# A minibinder against a PAS domain-containing protein from Algihabitans albus

Target sequence: MSGIEEQPLREFYAYWSRCRGTRAIPRRKDIDPVDIPHLLPSLMLLDVHPGQQEGDYRFWFRLVGTAICDIAGMDLTGHWLNELFYPGPYVSYLVGLNREVVTLGRPTYSRTVLMLGGGIHRRTTSRVICPLGEDPGRVTMIVACQVFDSRPTWTPMVEEEDYDFEETRHCLLA

Starting binder, 66 residues: MKFKNVSDARAFVDFIERELERHRRRFGDDYSVEDVLRRLFGDDDDDFADGIAYYEEAREYVEENQ

The two are predicted to dock like this:
Amino acid sequence: MSGIEEQPLREFYAYWSRCRGTRAIPRRKDIDPVDIPHLLPSLMLLDVHPGQQEGDYRFWFRLVGTAICDIAGMDLTGHWLNELFYPGPYVSYLVGLNREVVTLGRPTYSRTVLMLGGGIHRRTTSRVICPLGEDPGRVTMIVACQVFDSRPTWTPMVEEEDYDFEETRHCLLA
Amino acid sequence: MKFKNVSDARAFVDFIERELERHRRRFGDDYSVEDVLRRLFGDDDDDFADGIAYYEEAREYVEENQ
Repeated sequence: MSGIEEQPLREFYAYWSRCRGTRAIPRRKDIDPVDIPHLLPSLMLLDVHPGQQEGDYRFWFRLVGTAICDIAGMDLTGHWLNELFYPGPYVSYLVGLNREVVTLGRPTYSRTVLMLGGGIHRRTTSRVICPLGEDPGRVTMIVACQVFDSRPTWTPMVEEEDYDFEETRHCLLA
Repeated sequence: MKFKNVSDARAFVDFIERELERHRRRFGDDYSVEDVLRRLFGDDDDDFADGIAYYEEAREYVEENQ
């Protein structure tokens, strides 16, 4: 398999892969939320918009599952990823992860360690980010699944003033 | 039945209802299940109608199995 370590993310990627059939990527209408109901709290749907320059994009949170919003400490739905109230380097990192998927027209898996609580609390999050569109050159939407470690002391991320992060895994998927 | 078991139906209903509660805090009490379903299933009228039917079917299934 693809080296995705987290079972929910393997299930999500397998589902996305089934939905594309013989196409390189599935269209939005090929994804049916009732097929993966246990994953919905961990799911994100983002609209892809052009940015200021060729190759730049803006990402609109069309829907963000409750498990993700609980960690964030705010309802992310109806906000621009590019303008979240997170530290600027982390926002740039997240934008870059989604830009990569749009540019390549291929899904990715990544894992990030966040140094929260003034550096005392190391927290791990992983996601699979998948493109949706008519073809790999016309990605119009992103569907992603994100999971978090089960440690009991997740402080809502909007309450963290500034934090470092480290990407510990990054894989381009088929 | 679209859902193959009560656990799947319950997961779907729970998600929709928690999203509704969260969005009502932000957008007001007039935010509806239909608004959540439109965000989840998309703006196509047929897909949206499917979403409504799935939610109603799942709710009935869960209710019948409590």

The site on this PAS domain-containing protein combined a nonpolar surface, formed by target P33, V34, P37, L40, P41 and L63, with polar neighbours such as R62, D70, D75 and T77. The binder's first helix lay across it, while its second helix met target P33 and R62. Every structure and outcome here was computed, and none was measured.

Each variant was built on the best design so far, called the template. Changes always refer to the binder, and target residues are labelled as such.

## Helix 1 and the nonpolar surface

The first change, E19M, replaced a helix 1 glutamate that hydrogen-bonded to the backbone of target T66. The predicted outcome was an improvement. M19 lay against target L63 and T66, and binder R18 gained a salt bridge to target D70. Methionine probably suited this spot because it could reach the leucine without bringing negative charge near the target's aspartates. This variant became the template.

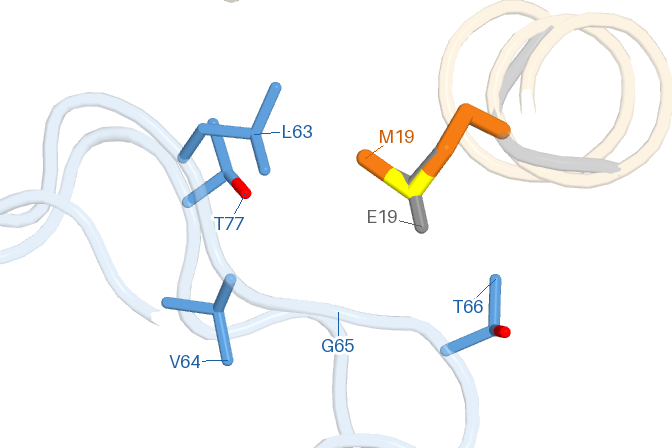
E19M beside target L63, G65 and T66, with the old side chain gray, the new one orange and target residues blue. Only one of the repeated predictions is pictured each time, with dashes for its possible hydrogen bonds; the discussion ignores those that don't recur across predictions.

Next came S7E, F12Y, R18Y and R38Y. S7 had hydrogen-bonded to target H38, F12 had touched target V34 and L40, R18 had met target T66 and D70, and R38 had grazed target R62. Against the template, predicted binding was far inferior. Y12 kept its contacts, but the hydrogen bond from position 7 and the salt bridge from 18 disappeared. Those losses, or a hydroxyl in nonpolar surroundings, may have been responsible.

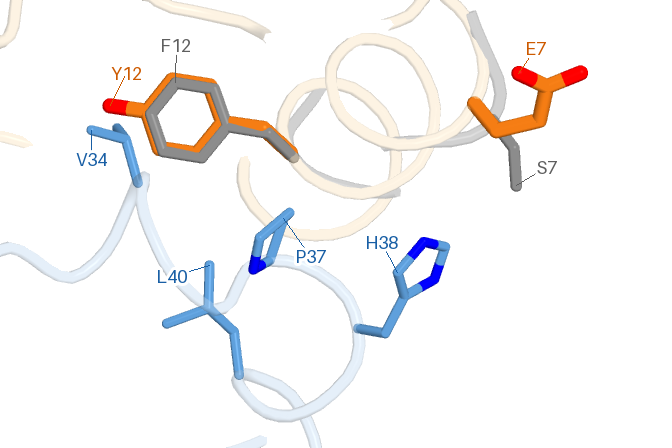
F12Y and S7E with target V34, P37, H38 and L40.

F15L and R39V altered a ring resting on target L40, P41 and G65, and a helix 2 arginine that reached target T77 and the backbone of R62. Bearing both, the binder was predicted to bind much less strongly. It could not be placed reliably on the target, so the cause remained uncertain, though both replacements shortened an interface side chain.

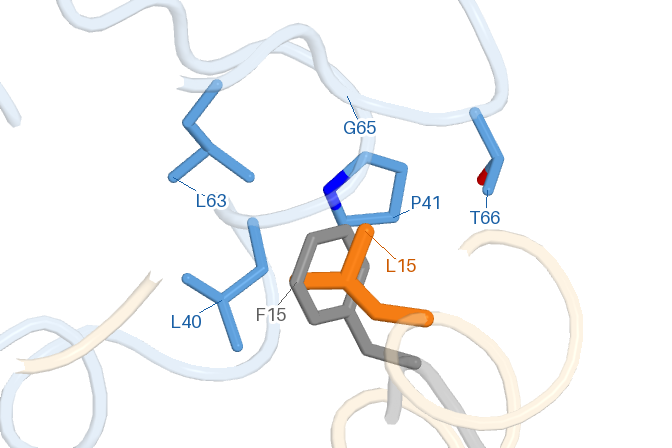
F15L with target L40, P41, L63 and G65.

## Helix 2 and the contacts opposite

F41S removed a helix 2 ring that covered target P33 and V34. The computed verdict was that binding worsened. S41 formed a backbone hydrogen bond to target R62, which apparently did not repay the lost nonpolar contact.

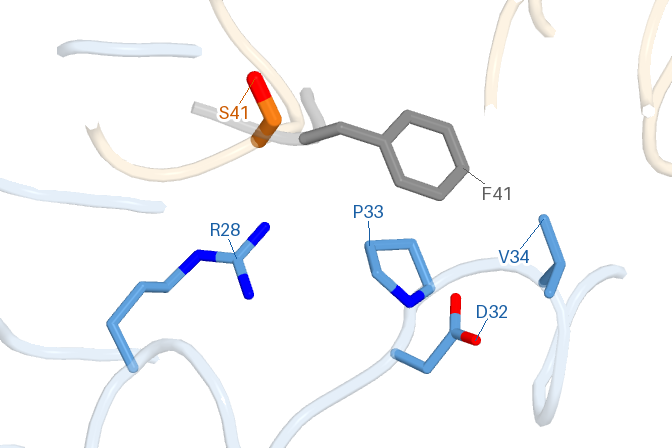
F41S with target R28, D32, P33 and V34.

F27L and L40H followed. F27 had only brushed target D75, whereas binder L40 sat against target P33 and L63, its backbone bonded to target R28. The modelled grip was far looser than before. L27 made no lasting contact, and H40 traded target P33 and R28 for T77 and the R62 backbone. A polar ring was plausibly a poor substitute for leucine here, although it was not tested alone.

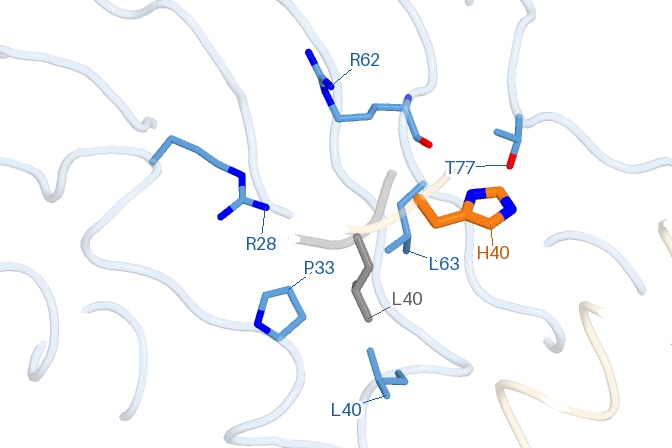
L40H with target R28, P33, R62, L63 and T77.

## The aromatic residues and the polar edges

F12I and F15N replaced both helix 1 rings that met target L40, with F12 also touching target V34, and F15 target P41 and G65. The predicted outcome was a large loss. No dependable bound arrangement emerged to explain it, but smaller side chains, one of them polar, would be expected to cover this surface poorly.

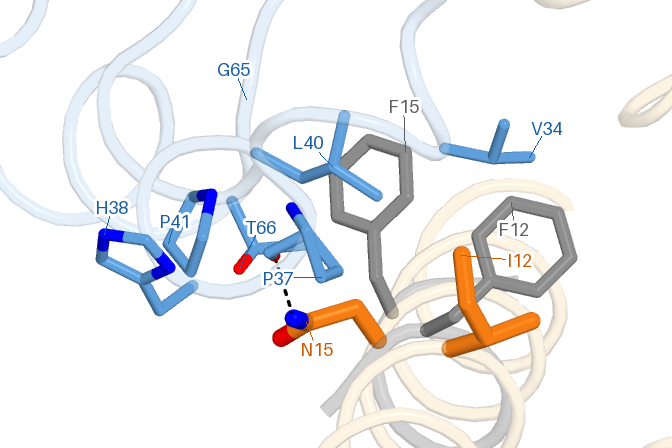
F15N and F12I with target V34, L40, P41 and G65.

R22M and R26K lay farther along helix 1. R22 had touched target C69 and D75 and paired with D70, while R26 had paired with target D75 and hydrogen-bonded to H79 and the nearby backbone. Predicted binding was superior to the template's. M22 nestled against target T66, C69 and D75, and K26 kept hydrogen bonds to target H79 and the D75 backbone. Both salt bridges were gone, suggesting that close fit mattered more here than charge pairing. The two changes were carried forward together.

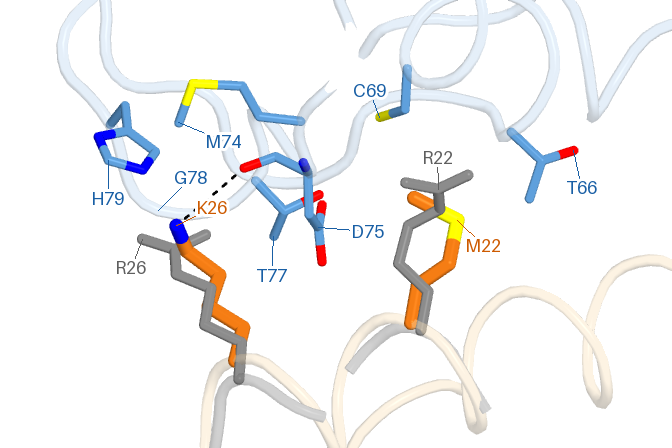
R26K and R22M with target T66, C69, D75 and H79.

F41Y added a hydroxyl to the ring over target P33 and V34. With it, the binder was predicted to bind with about the same strength. Y41 stayed on target P33 and exchanged the V34 contact for a hydrogen bond to target D32. Set beside the serine result, this suggested that the ring was what counted. The template was unchanged.

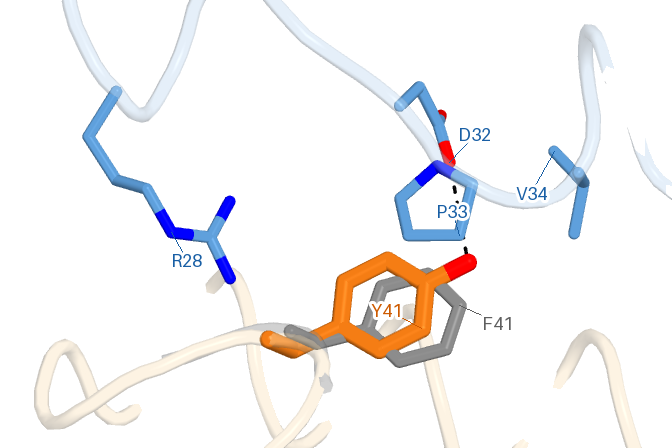
F41Y with target D32, P33 and V34.

The next variant combined M19R, H23S, F41Y and Y54D. M19 had touched target L63, G65 and T66, and H23 target D75 and T77. F41 had covered target P33 and V34, and Y54, in helix 3, had also met V34. In the computed verdict, binding improved.

R19 kept the contact with target L63 while adding a salt bridge to D75 and hydrogen bonds to T77 and the V64 backbone. S23 nearly withdrew, Y41 rested on target P33, and D54 retained target V34 despite lying near the like-charged D32. Arginine's long nonpolar stem and charged tip offered a plausible explanation, but its effect was not isolated. All four changes entered the template.

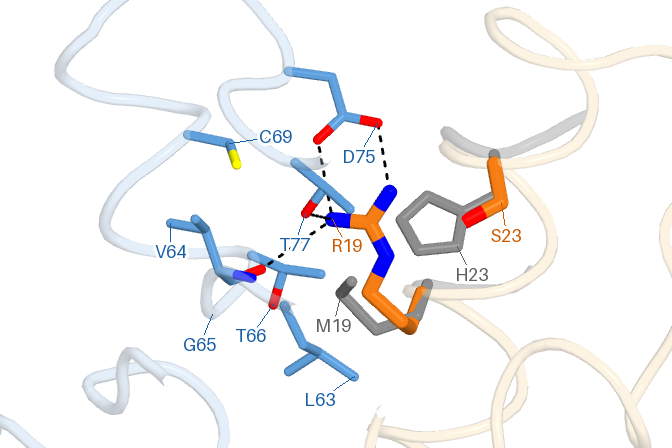
M19R and H23S with target L63, V64, D75 and T77.

## Helix 1 and the acidic residues beyond helix 2

A11I, F12I, F15Y and D43S came together. A11 had touched target P37 and H38, F12 and F15 had flanked target L40, and D43, in a loop, had paired with target R62. The predicted grip was much looser. I11 lost target H38, I12 lost target L40, Y15 lost target L63 and G65, and the R62 salt bridge vanished. Any of these could have contributed.

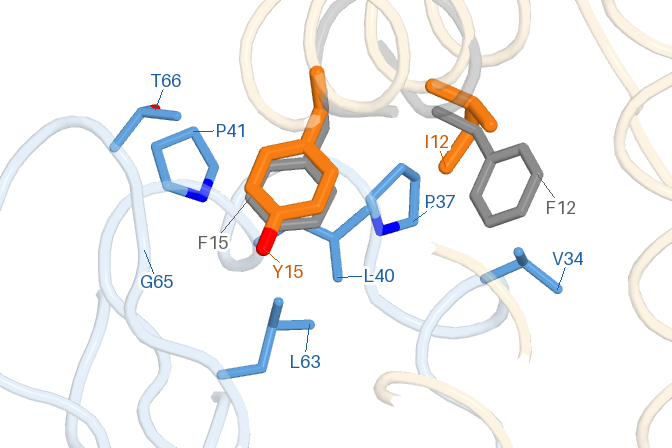
F15Y and F12I with target V34, L40, P41 and L63.

D47E lengthened a helix 3 side chain that had just reached target K29. The predicted outcome was essentially no change. E47 made fuller contact with the lysine, which probably counted for little at the edge of the site. It was not kept.

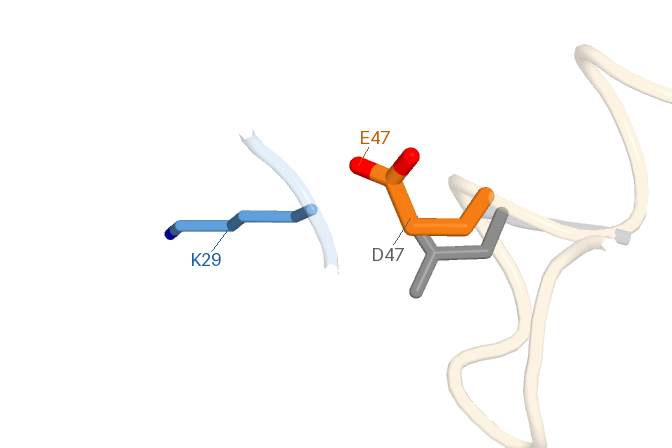
D47E with target K29.

F15M and V36L replaced the ring spanning target L40, P41, L63 and G65, and a helix 2 valine that skimmed L63. Compared with the template, modelled binding was far inferior. L36 remained marginal, while M15 held only target L40 and P41. A flexible chain seemed unable to cover the same area as the flat ring, though V36L may have shared the blame.

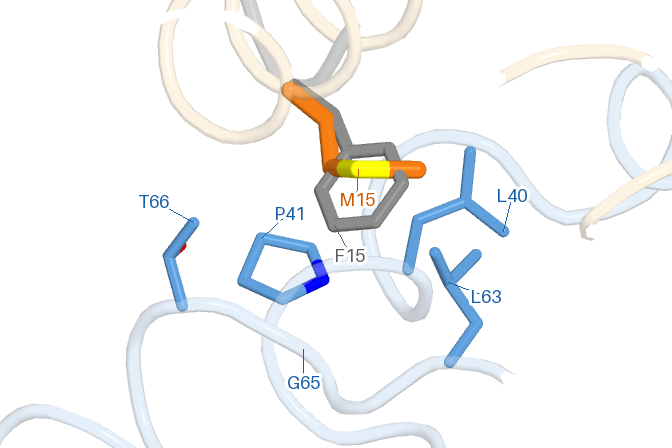
F15M with target L40, P41, L63 and G65.

## Around target R62, L63 and D75

D8W, R19M, R39D and Y41W were tried next. D8 had hydrogen-bonded to target H38, R19 had engaged target L63, V64, D75 and T77, R39 had lain along target R62, L63 and T77, and Y41 had covered target P33. So changed, the binder was expected to bind far less strongly. The tryptophans found nonpolar contacts, but M19 lacked the arginine's polar bonds and D39 hardly reached the target. Even with target R62 nearby, a short acid appeared not to replace arginine's reach.

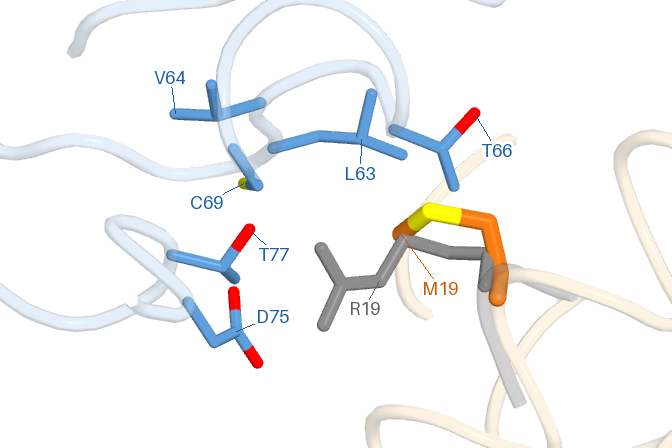
R19M with target L63, V64, T66, D75 and T77.

Another variant carried D8I, M22R, L40I and D54A. D8 had met target P37 and H38, M22 target T66, C69 and D75, binder L40 target P33 and L63, and D54 target V34. The computed verdict was much worse binding. I40 kept the leucine's contacts, but I8 lost the hydrogen bond and A54 scarcely reached target V34. R22 regained the salt bridge to target D70 at the expense of methionine's snug fit. The damage could not be assigned to one change.

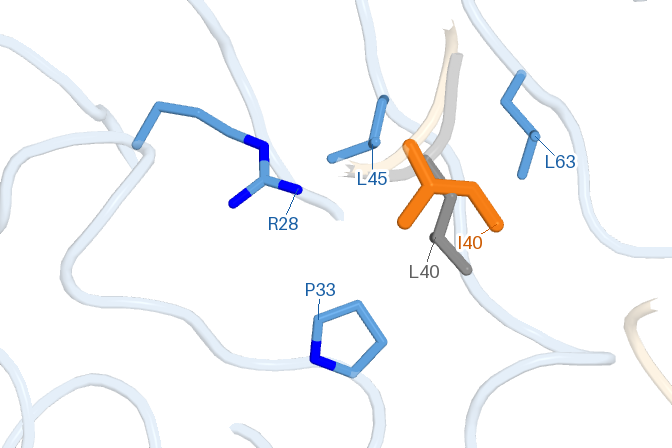
L40I with target R28, P33, L45 and L63.

F12M and R19I altered the ring against target V34 and L40 and the arginine paired with target D75. The modelled grip was looser than before. M12 kept its predecessor's contacts and added target P33, whereas I19 touched only target T66. The loss of arginine's polar bonds and its reach to target L63 seemed the likelier cause.

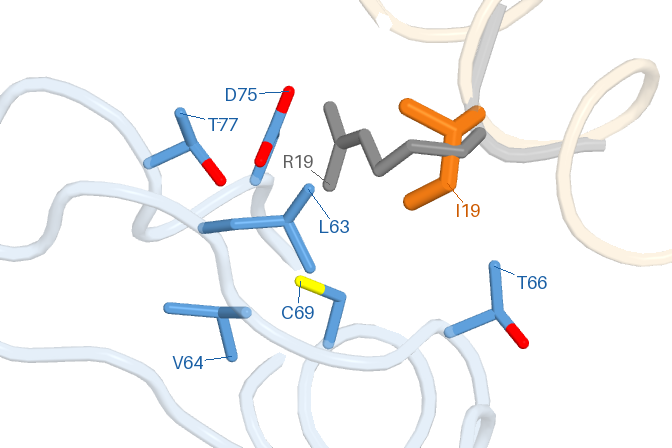
R19I with target L63, V64, T66, D75 and T77.

A11E, F27H, R39Y and D43V replaced residues that touched, respectively, target P37 and H38; target T77; target R28, R62, L63 and T77; and target R62. The predicted outcome was a large loss. E11 kept its contacts, H27 and V43 made none that lasted, and Y39 lay against target W60 and R62 without the former hydrogen bonds. Losing the polar links to target R62 probably contributed.

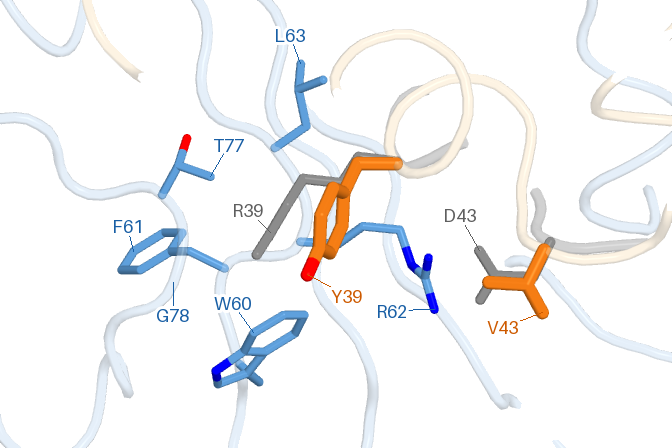
R39Y and D43V with target W60, R62, L63 and T77.

## The resulting interface

The best design was the template carrying E19R, R22M, H23S, R26K, F41Y and Y54D relative to the start. Its predicted binding was far better than the starting binder's, and its interface was modelled with confidence.

Final sequence: MKFKNVSDARAFVDFIERRLEMSRRKFGDDYSVEDVLRRLYGDDDDDFADGIADYEEAREYVEENQ

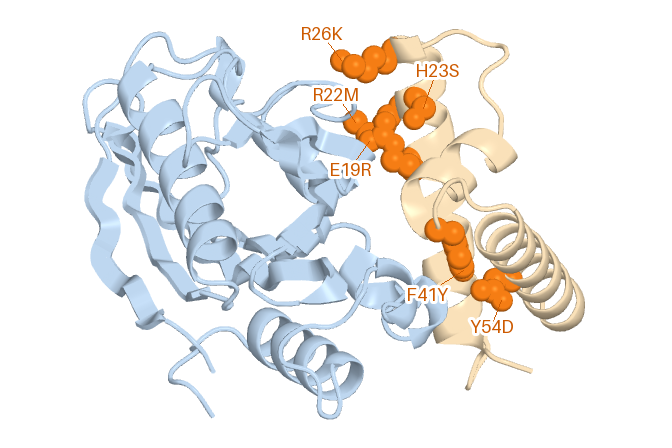
The final complex, with the target pale blue, the binder pale orange and side chains that differ from the start shown as orange spheres.

## What the target asked of a binder

The predictions favored a nonpolar centre: phenylalanines at binder positions 12 and 15 against target L40, leucine at 40 against target P33 and L63, and phenylalanine or tyrosine at 41 over target P33. Toward target D75, they favored arginine at 19, methionine at 22 and lysine at 26. Binder R39 and D43 held target R62, and D8 held target H38.

The predictions argued against glutamate at 19 and serine at 41. Every variant that replaced F12, F15, L40, R39 or D43 also fared worse, although always alongside other changes, so those preferences were less certain. Overall, the models favored keeping the nonpolar surface covered and using long side chains to reach its polar border, while an added contact at the periphery brought little.